Side-chain substitutions in a minibinder against Cyclin T2

The starting design was a 65-residue minibinder with two helices, modelled against Cyclin T2. No experiments were used here: all structures and effects on binding were computed.

Target sequence: MASGRGASSRWFFTREQLENTPSRRCGVEADEELSHRQQAANLIQDMGQRLNVSQLTINTAIVYMHRFYMHHSFTKFNRNIISPTALFLAAKVEEQARKLEHVIKVAHACLHPLEPLLDTKCDAYLQQTQELVLLETIMLQTLGFEITIEHPHTDVVKCTQLVRGKNTILKSHCLQDLWCSDSLP

Starting binder sequence: MLSLEELLELQNELHYLLIEFLKKFRRAKKSSGGSSGKRSPEEMEKMFEEMKKMFEFWVKQIKFQ

Modelled complex:
Amino acid sequence: MASGRGASSRWFFTREQLENTPSRRCGVEADEELSHRQQAANLIQDMGQRLNVSQLTINTAIVYMHRFYMHHSFTKFNRNIISPTALFLAAKVEEQARKLEHVIKVAHACLHPLEPLLDTKCDAYLQQTQELVLLETIMLQTLGFEITIEHPHTDVVKCTQLVRGKNTILKSHCLQDLWCSDSLP
Amino acid sequence: MLSLEELLELQNELHYLLIEFLKKFRRAKKSSGGSSGKRSPEEMEKMFEEMKKMFEFWVKQIKFQ
């Protein structure tokens, strides 16, 4: 689908595909929904550059955002919260994890460039942290846990790097038992 | 009883572990079509479904805190 052209219009669905989205069913017009999608993608691009993640990571996050909004309406899920969530998830998937605090601070700076930096000791920060983690749960579920995105250029070189081979297994008994019964790579 | 900060840290850690599982699962699924054949497609599907059920269970436990 996306060919790695960054934030170009090639990351967006066609008008025909957009005629049956949840946003359309909630009364958002097609050109308005396209504008929301472009703005969400632009925010992801801006945050990704400030977080110094690869264009690959940015592109993965943009795919997550587009897929999310094929299942949920812009009227119900604010793009200014979903975009940071998608980028936070994509960074972990593409081996460029960034701290949650850093992602929230960068998102605030992108959205409110004329305002003071976000104070991490205030209730607003805690609420944004709680909301982002909740939305990451919803995003994982919405994506059907299919988080690996095959971009046309990902096969070229080096995008697959394991961060830790001896990572902590999920604390859930069932998941750990399933995975531990297999030889890890 | 966990504090709000502790619950958020636990949920964040759960997400990281799940992401690592999904990456390893995808890699294993691609190689199971090869000559090794450690797990059949049916076994891989069952693992995936069990992972989804366990994640939903954990999400519910956190919500009831």

Helix 1 supplied most of the interface. Binder L4, L8, Q11 and H15 followed the target helix running from L126 to L140, while L18, I19 and L22 met a hydrophobic patch formed by target L89, V93, F145 and I147. Binder K23 and R26 paired with target E95 and E150, and helix 2 lay against target T137, Q141 and F145. Each variant was made from, and compared with, the best design so far, called the template.

1. The variant carrying Q11S and F25Y was predicted to destabilize the complex greatly. Binder Q11 had packed against target V133 and hydrogen-bonded to T137; the shorter serine lost the bond and only grazed V133. Neither residue at position 25 made steady target contact, so the lost reach of glutamine was the likelier cause, although the substitutions were not separated.

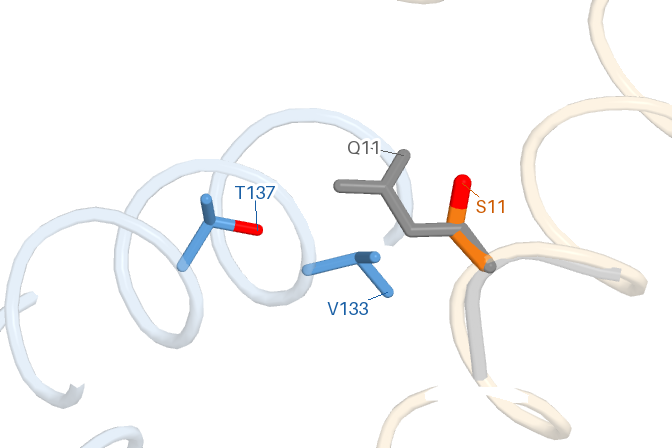
Q11S beside target V133 and T137, with the old side chain gray, the new one orange and target residues blue. In every panel, a dashed line is a polar contact in that particular model; some don't hold up in repeat predictions, and the text doesn't count them.

2. The model suggested that I19L with M54F left affinity far lower than before. Binder I19 had nestled among target L89, K92, V93 and I147, whereas M54 had no steady contact. The variant could not be placed reliably on the target. Leucine's different branching may have fitted poorly, or phenylalanine may have disturbed the binder's own packing.

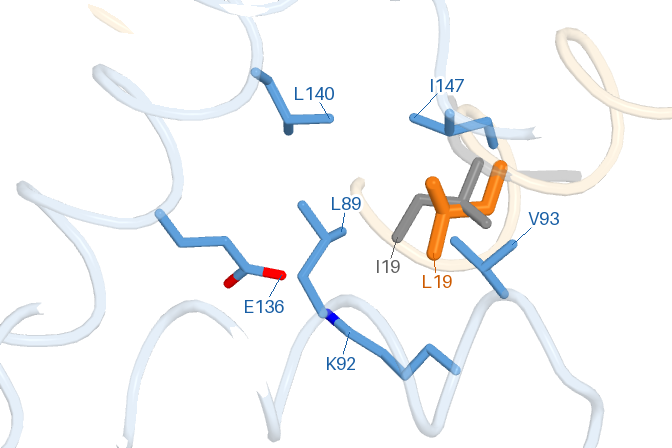
I19L among target L89, K92, V93, E136, L140 and I147.

3. F55L with V59A made a stronger predicted binder, which became the template. Binder F55 had covered target T137, Q141 and F145, while leucine kept only T137; alanine merely brushed the T137 that V59 had packed against. The binder shifted, losing the hydrogen bond from its E56 to target Q141. In exchange, its H15 bonded to the backbone of target T137, and its I62 reached target Q130 and L134. Together, the smaller side chains may have let it settle more snugly.

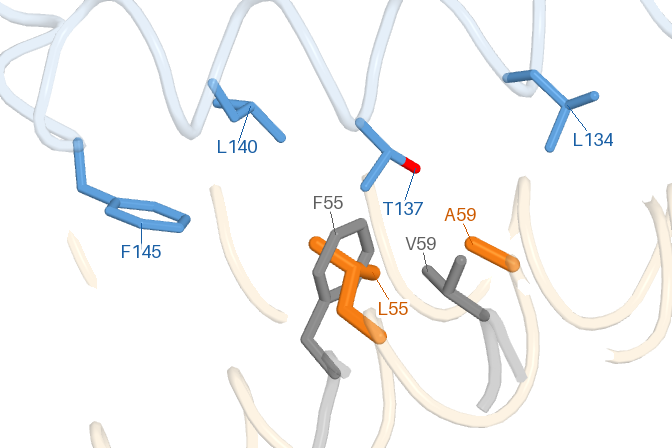
F55L and V59A near target L134, T137, L140 and F145, with the old binder laid onto the new pose.

4. For the I19V variant, computed affinity held steady, and the template was kept. Valine retained target K92, V93 and I147 but no longer reached L89. That contact appeared dispensable, at least with a side chain that shared isoleucine's branching near the backbone.

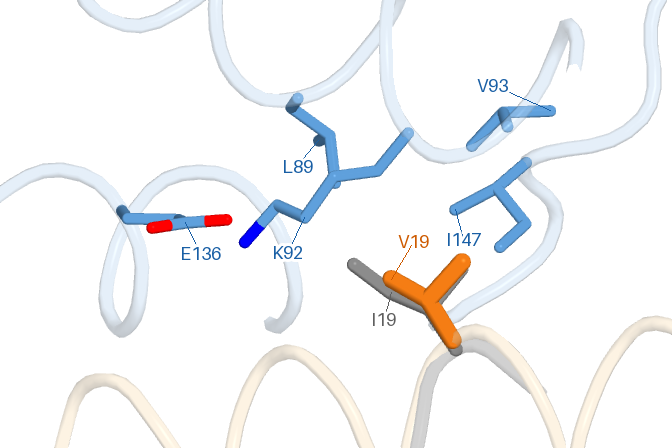
I19V among target L89, K92, V93, E136 and I147.

5. R26Q with L55W sharply destabilized the modelled complex. In this template, binder R26 formed a salt bridge with target E146, which glutamine traded for hydrogen bonds to T148. Tryptophan added target L140 and F145 to the T137 contact, but helix 1 lost several interactions, including the bond from H15 to the target backbone. The missing charge, the added bulk or both could have been responsible.

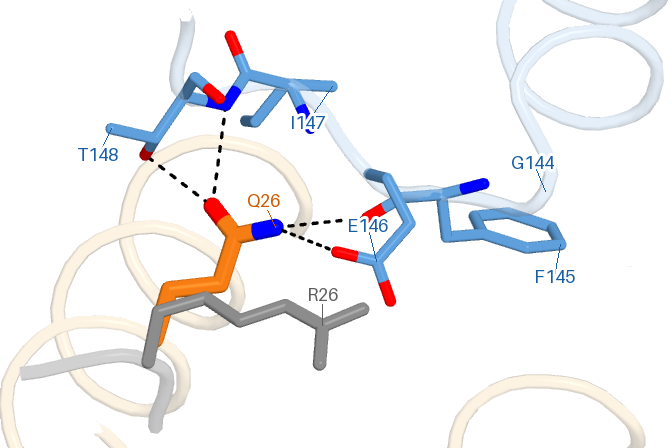
R26Q beside target G144, F145, E146, I147 and T148.

6. The model suggested that Y16F with E56D left affinity about where it was, so neither was carried forward. Phenylalanine had a weaker hold on target K92 than tyrosine, while aspartate hydrogen-bonded to target Q141, which glutamate had hardly reached. These changes may have been minor or may have offset each other.

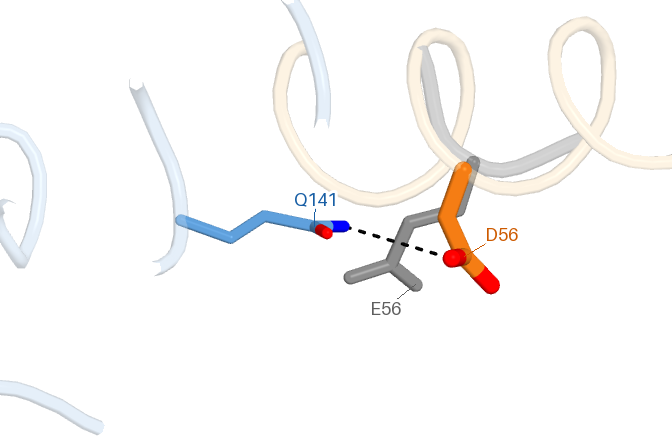
E56D beside target Q141.

7. L22E with K52L gave a much weaker predicted binder. Binder L22 had packed against target F145 and I147, and glutamate kept only F145. Leucine at 52 met target L140 and Q141 instead of F145, and the binder shifted, loosening helix 1. A charge on the hydrophobic patch was a plausible cause, but this pair could not establish it.

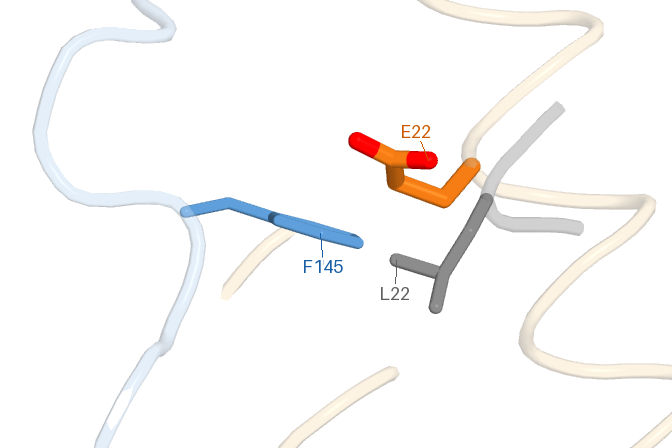
L22E beside target F145, with the old binder laid onto the new pose.

8. For the L18D variant, predicted affinity declined steeply. Binder L18 had rested on the ring of target F145, and with aspartate no dependable binding position emerged. A short, charged side chain probably paid heavily for shedding water against this nonpolar surface, and may also have weakened the helix.

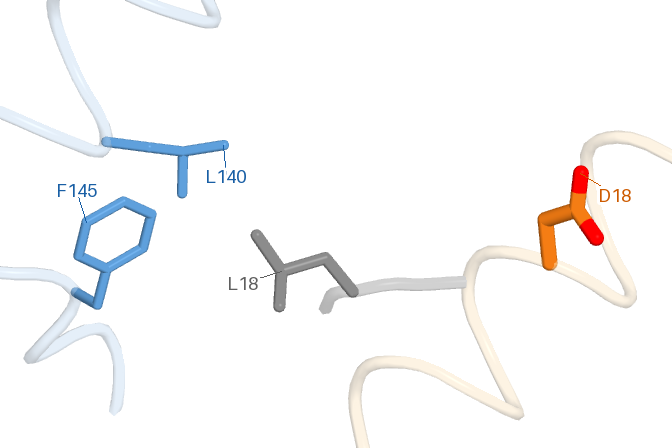
L18D near target L140 and F145, with the variant laid onto the earlier design's pose.

9. Q11H with K30Y was computed to destabilize the complex severely. Histidine preserved glutamine's contacts with target V133 and T137, but binder H15, one turn away, lost its packing against target T137 and L140 and its backbone bond. Tyrosine at 30 also gave up a salt bridge to target E150. Either a rigid ring crowding H15 or the missing charge might have explained the loss.

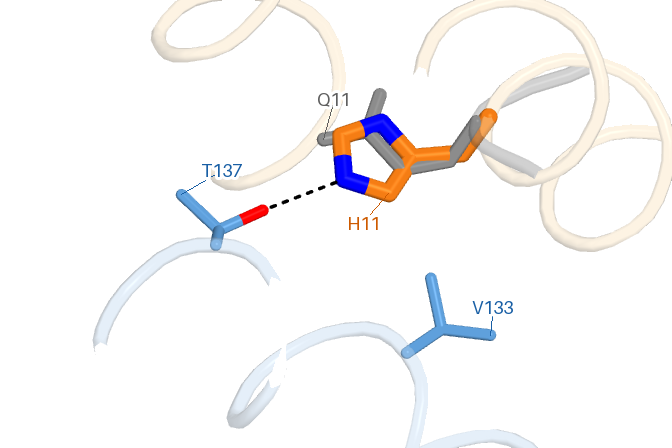
Q11H beside target V133 and T137.

10. The model suggested that K23R with K52R left affinity essentially unchanged, and the template stood. Like lysine, arginine at 23 bonded to the backbone of target V93 and formed a salt bridge with E95; arginine at 52 still lay against target F145. Both substitutions preserved a long, positive side chain, which seemed sufficient.

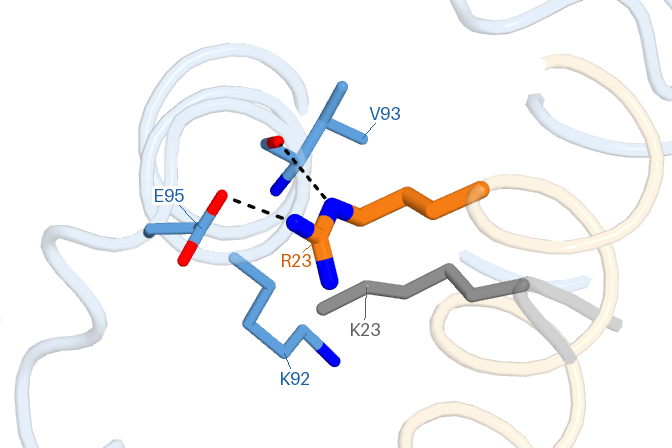
K23R beside target K92, V93 and E95.

11. L22E alone made a far weaker predicted binder. This time glutamate kept target I147 and lost F145, while binder H15 again loosened from target T137. A new hydrogen bond from binder N12 to target K92 did not compensate. L22E was thus damaging without K52L, presumably because a carboxylate could not replace leucine against two hydrophobic residues.

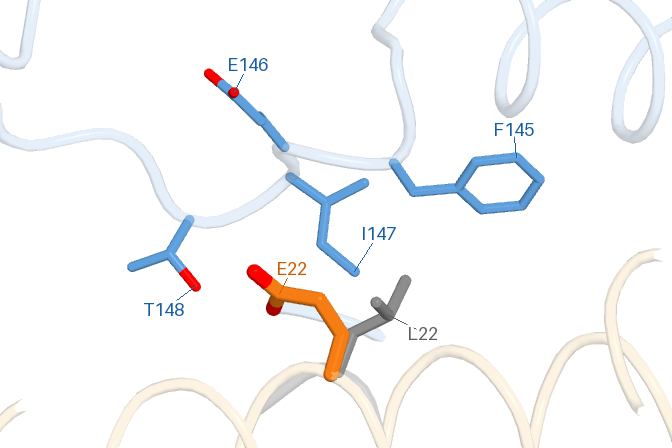
L22E beside target F145, E146, I147 and T148.

12. For the P41I variant, computed affinity improved, and it became the template, retaining F55L and V59A. Neither proline nor isoleucine at this position, early in helix 2, touched the target steadily, so contacts did not explain the gain. An effect on the binder's own conformation was possible.

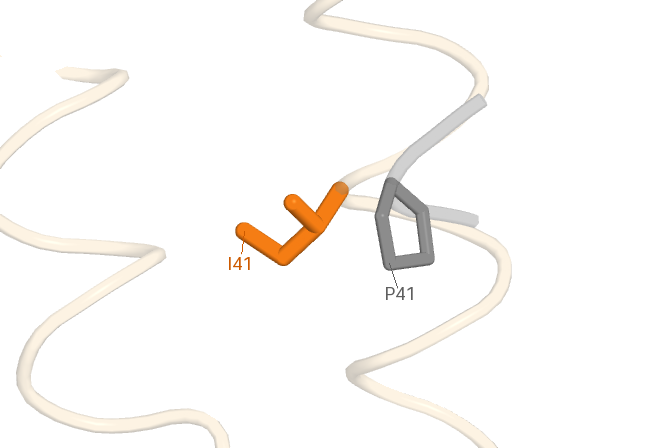
P41I, with no target residue close enough to be drawn.

13. N12D left the modelled complex about as stable as before and was not retained. Binder N12 had only skimmed target F88, K92, L100, V133 and E136. Aspartate gained a salt bridge to K92 but also approached the negative E136, so attraction and repulsion may have cancelled.

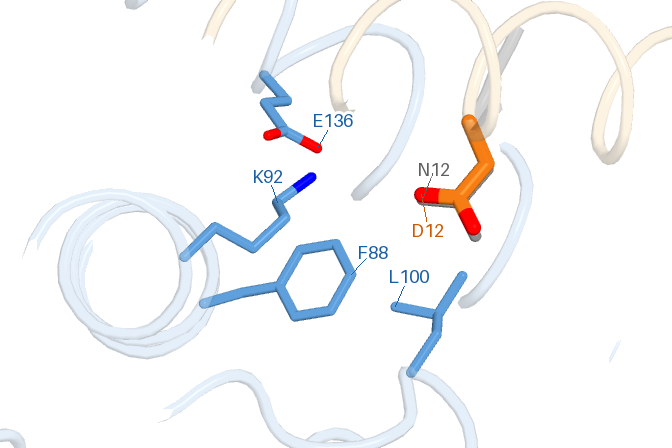
N12D among target F88, K92, L100 and E136.

14. The model suggested that K63R left affinity much as it was, and the template was kept. Both side chains packed against target L134. The contact probably relied on their hydrocarbon stems, giving arginine's larger charged tip little to add.

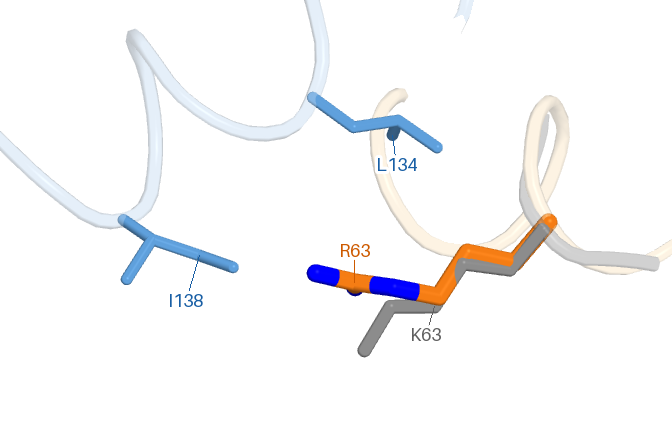
K63R near target L134 and I138.

15. L8I gave an equally good predicted binder and did not replace the template. Isoleucine reproduced leucine's packing against target T129, Q130 and V133, suggesting that this stretch of helix accepted either hydrophobic shape.

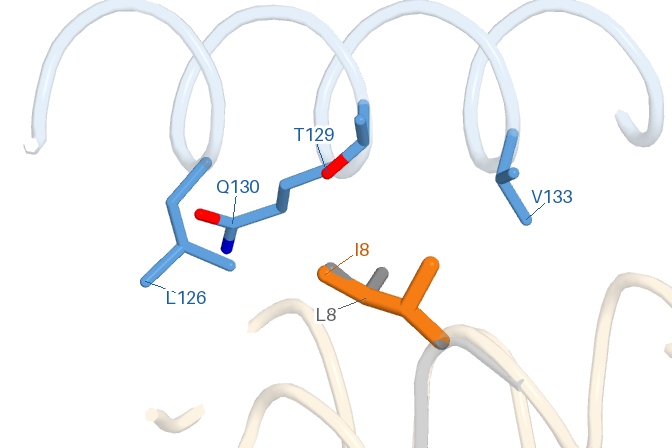
L8I beside target L126, T129, Q130 and V133.

16. For the L18F variant, predicted affinity held roughly level, leaving the template in place. Phenylalanine packed against target F145 as leucine had; binder H15 lost target L140, while binder E56 regained its bond to target Q141. Set beside L18D, this suggested that nonpolar character mattered more here than exact size.

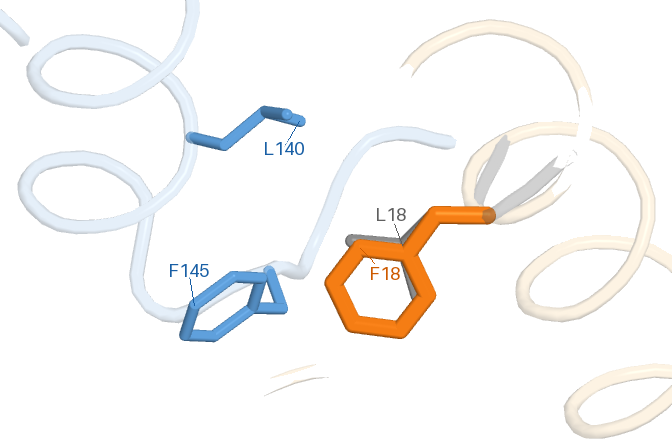
L18F near target L140 and F145.

17. Y16L left the computed stability of the complex about unchanged and was not adopted. Leucine made only glancing contact with target K92, and binder K23 lost its bond to that residue's backbone. As with Y16F, a looser hold on K92 appeared to cost little.

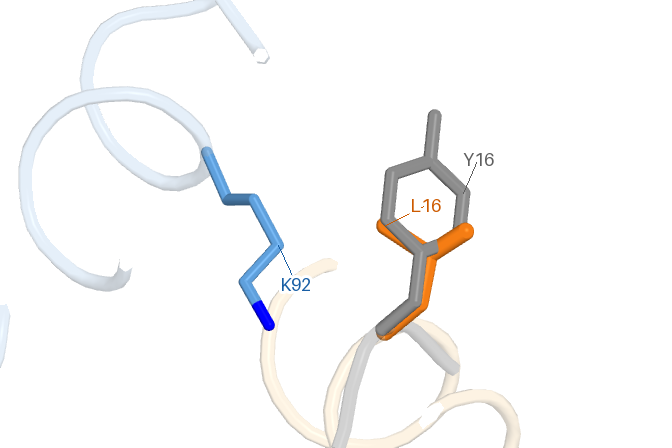
Y16L beside target K92.

The best design was variant 12, carrying P41I, F55L and V59A. It was predicted to bind far better than the starting design, with a confidently modelled interface.

Final binder sequence: MLSLEELLELQNELHYLLIEFLKKFRRAKKSSGGSSGKRSIEEMEKMFEEMKKMLEFWAKQIKFQ

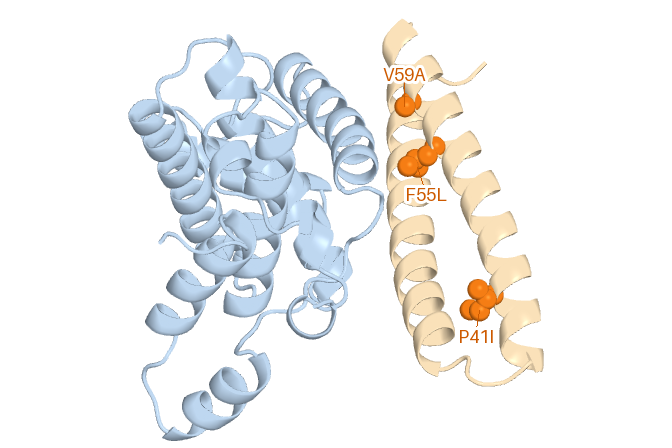
The final complex, with the target pale blue, the binder pale orange and side chains that differ from the start as orange spheres.

The predictions favored nonpolar side chains at binder positions 18, 19 and 22, covering target V93, F145 and I147: leucine or phenylalanine at 18, isoleucine or valine at 19, and leucine at 22. Along the target helix, they favored leucine or isoleucine at 8 and the retention of Q11 and H15, both hydrogen-bonded to target T137. Position 15 was never varied, but several poor variants lost its bond to the target backbone. On helix 2, the smaller pair L55 and A59 was preferred, as was I41 away from the interface.

Lysine or arginine at 23 suited target E95, and the positive charges at 26 and 30 seemed worth keeping near the target's acidic loop, although neither was tested alone. Positions 12, 16 and 63 tolerated the substitutions tried. The clearest thing to avoid was an acidic residue at 18 or 22. Replacing Q11, or introducing leucine at 19 or tryptophan at 55, was also disfavored, though only in paired substitutions.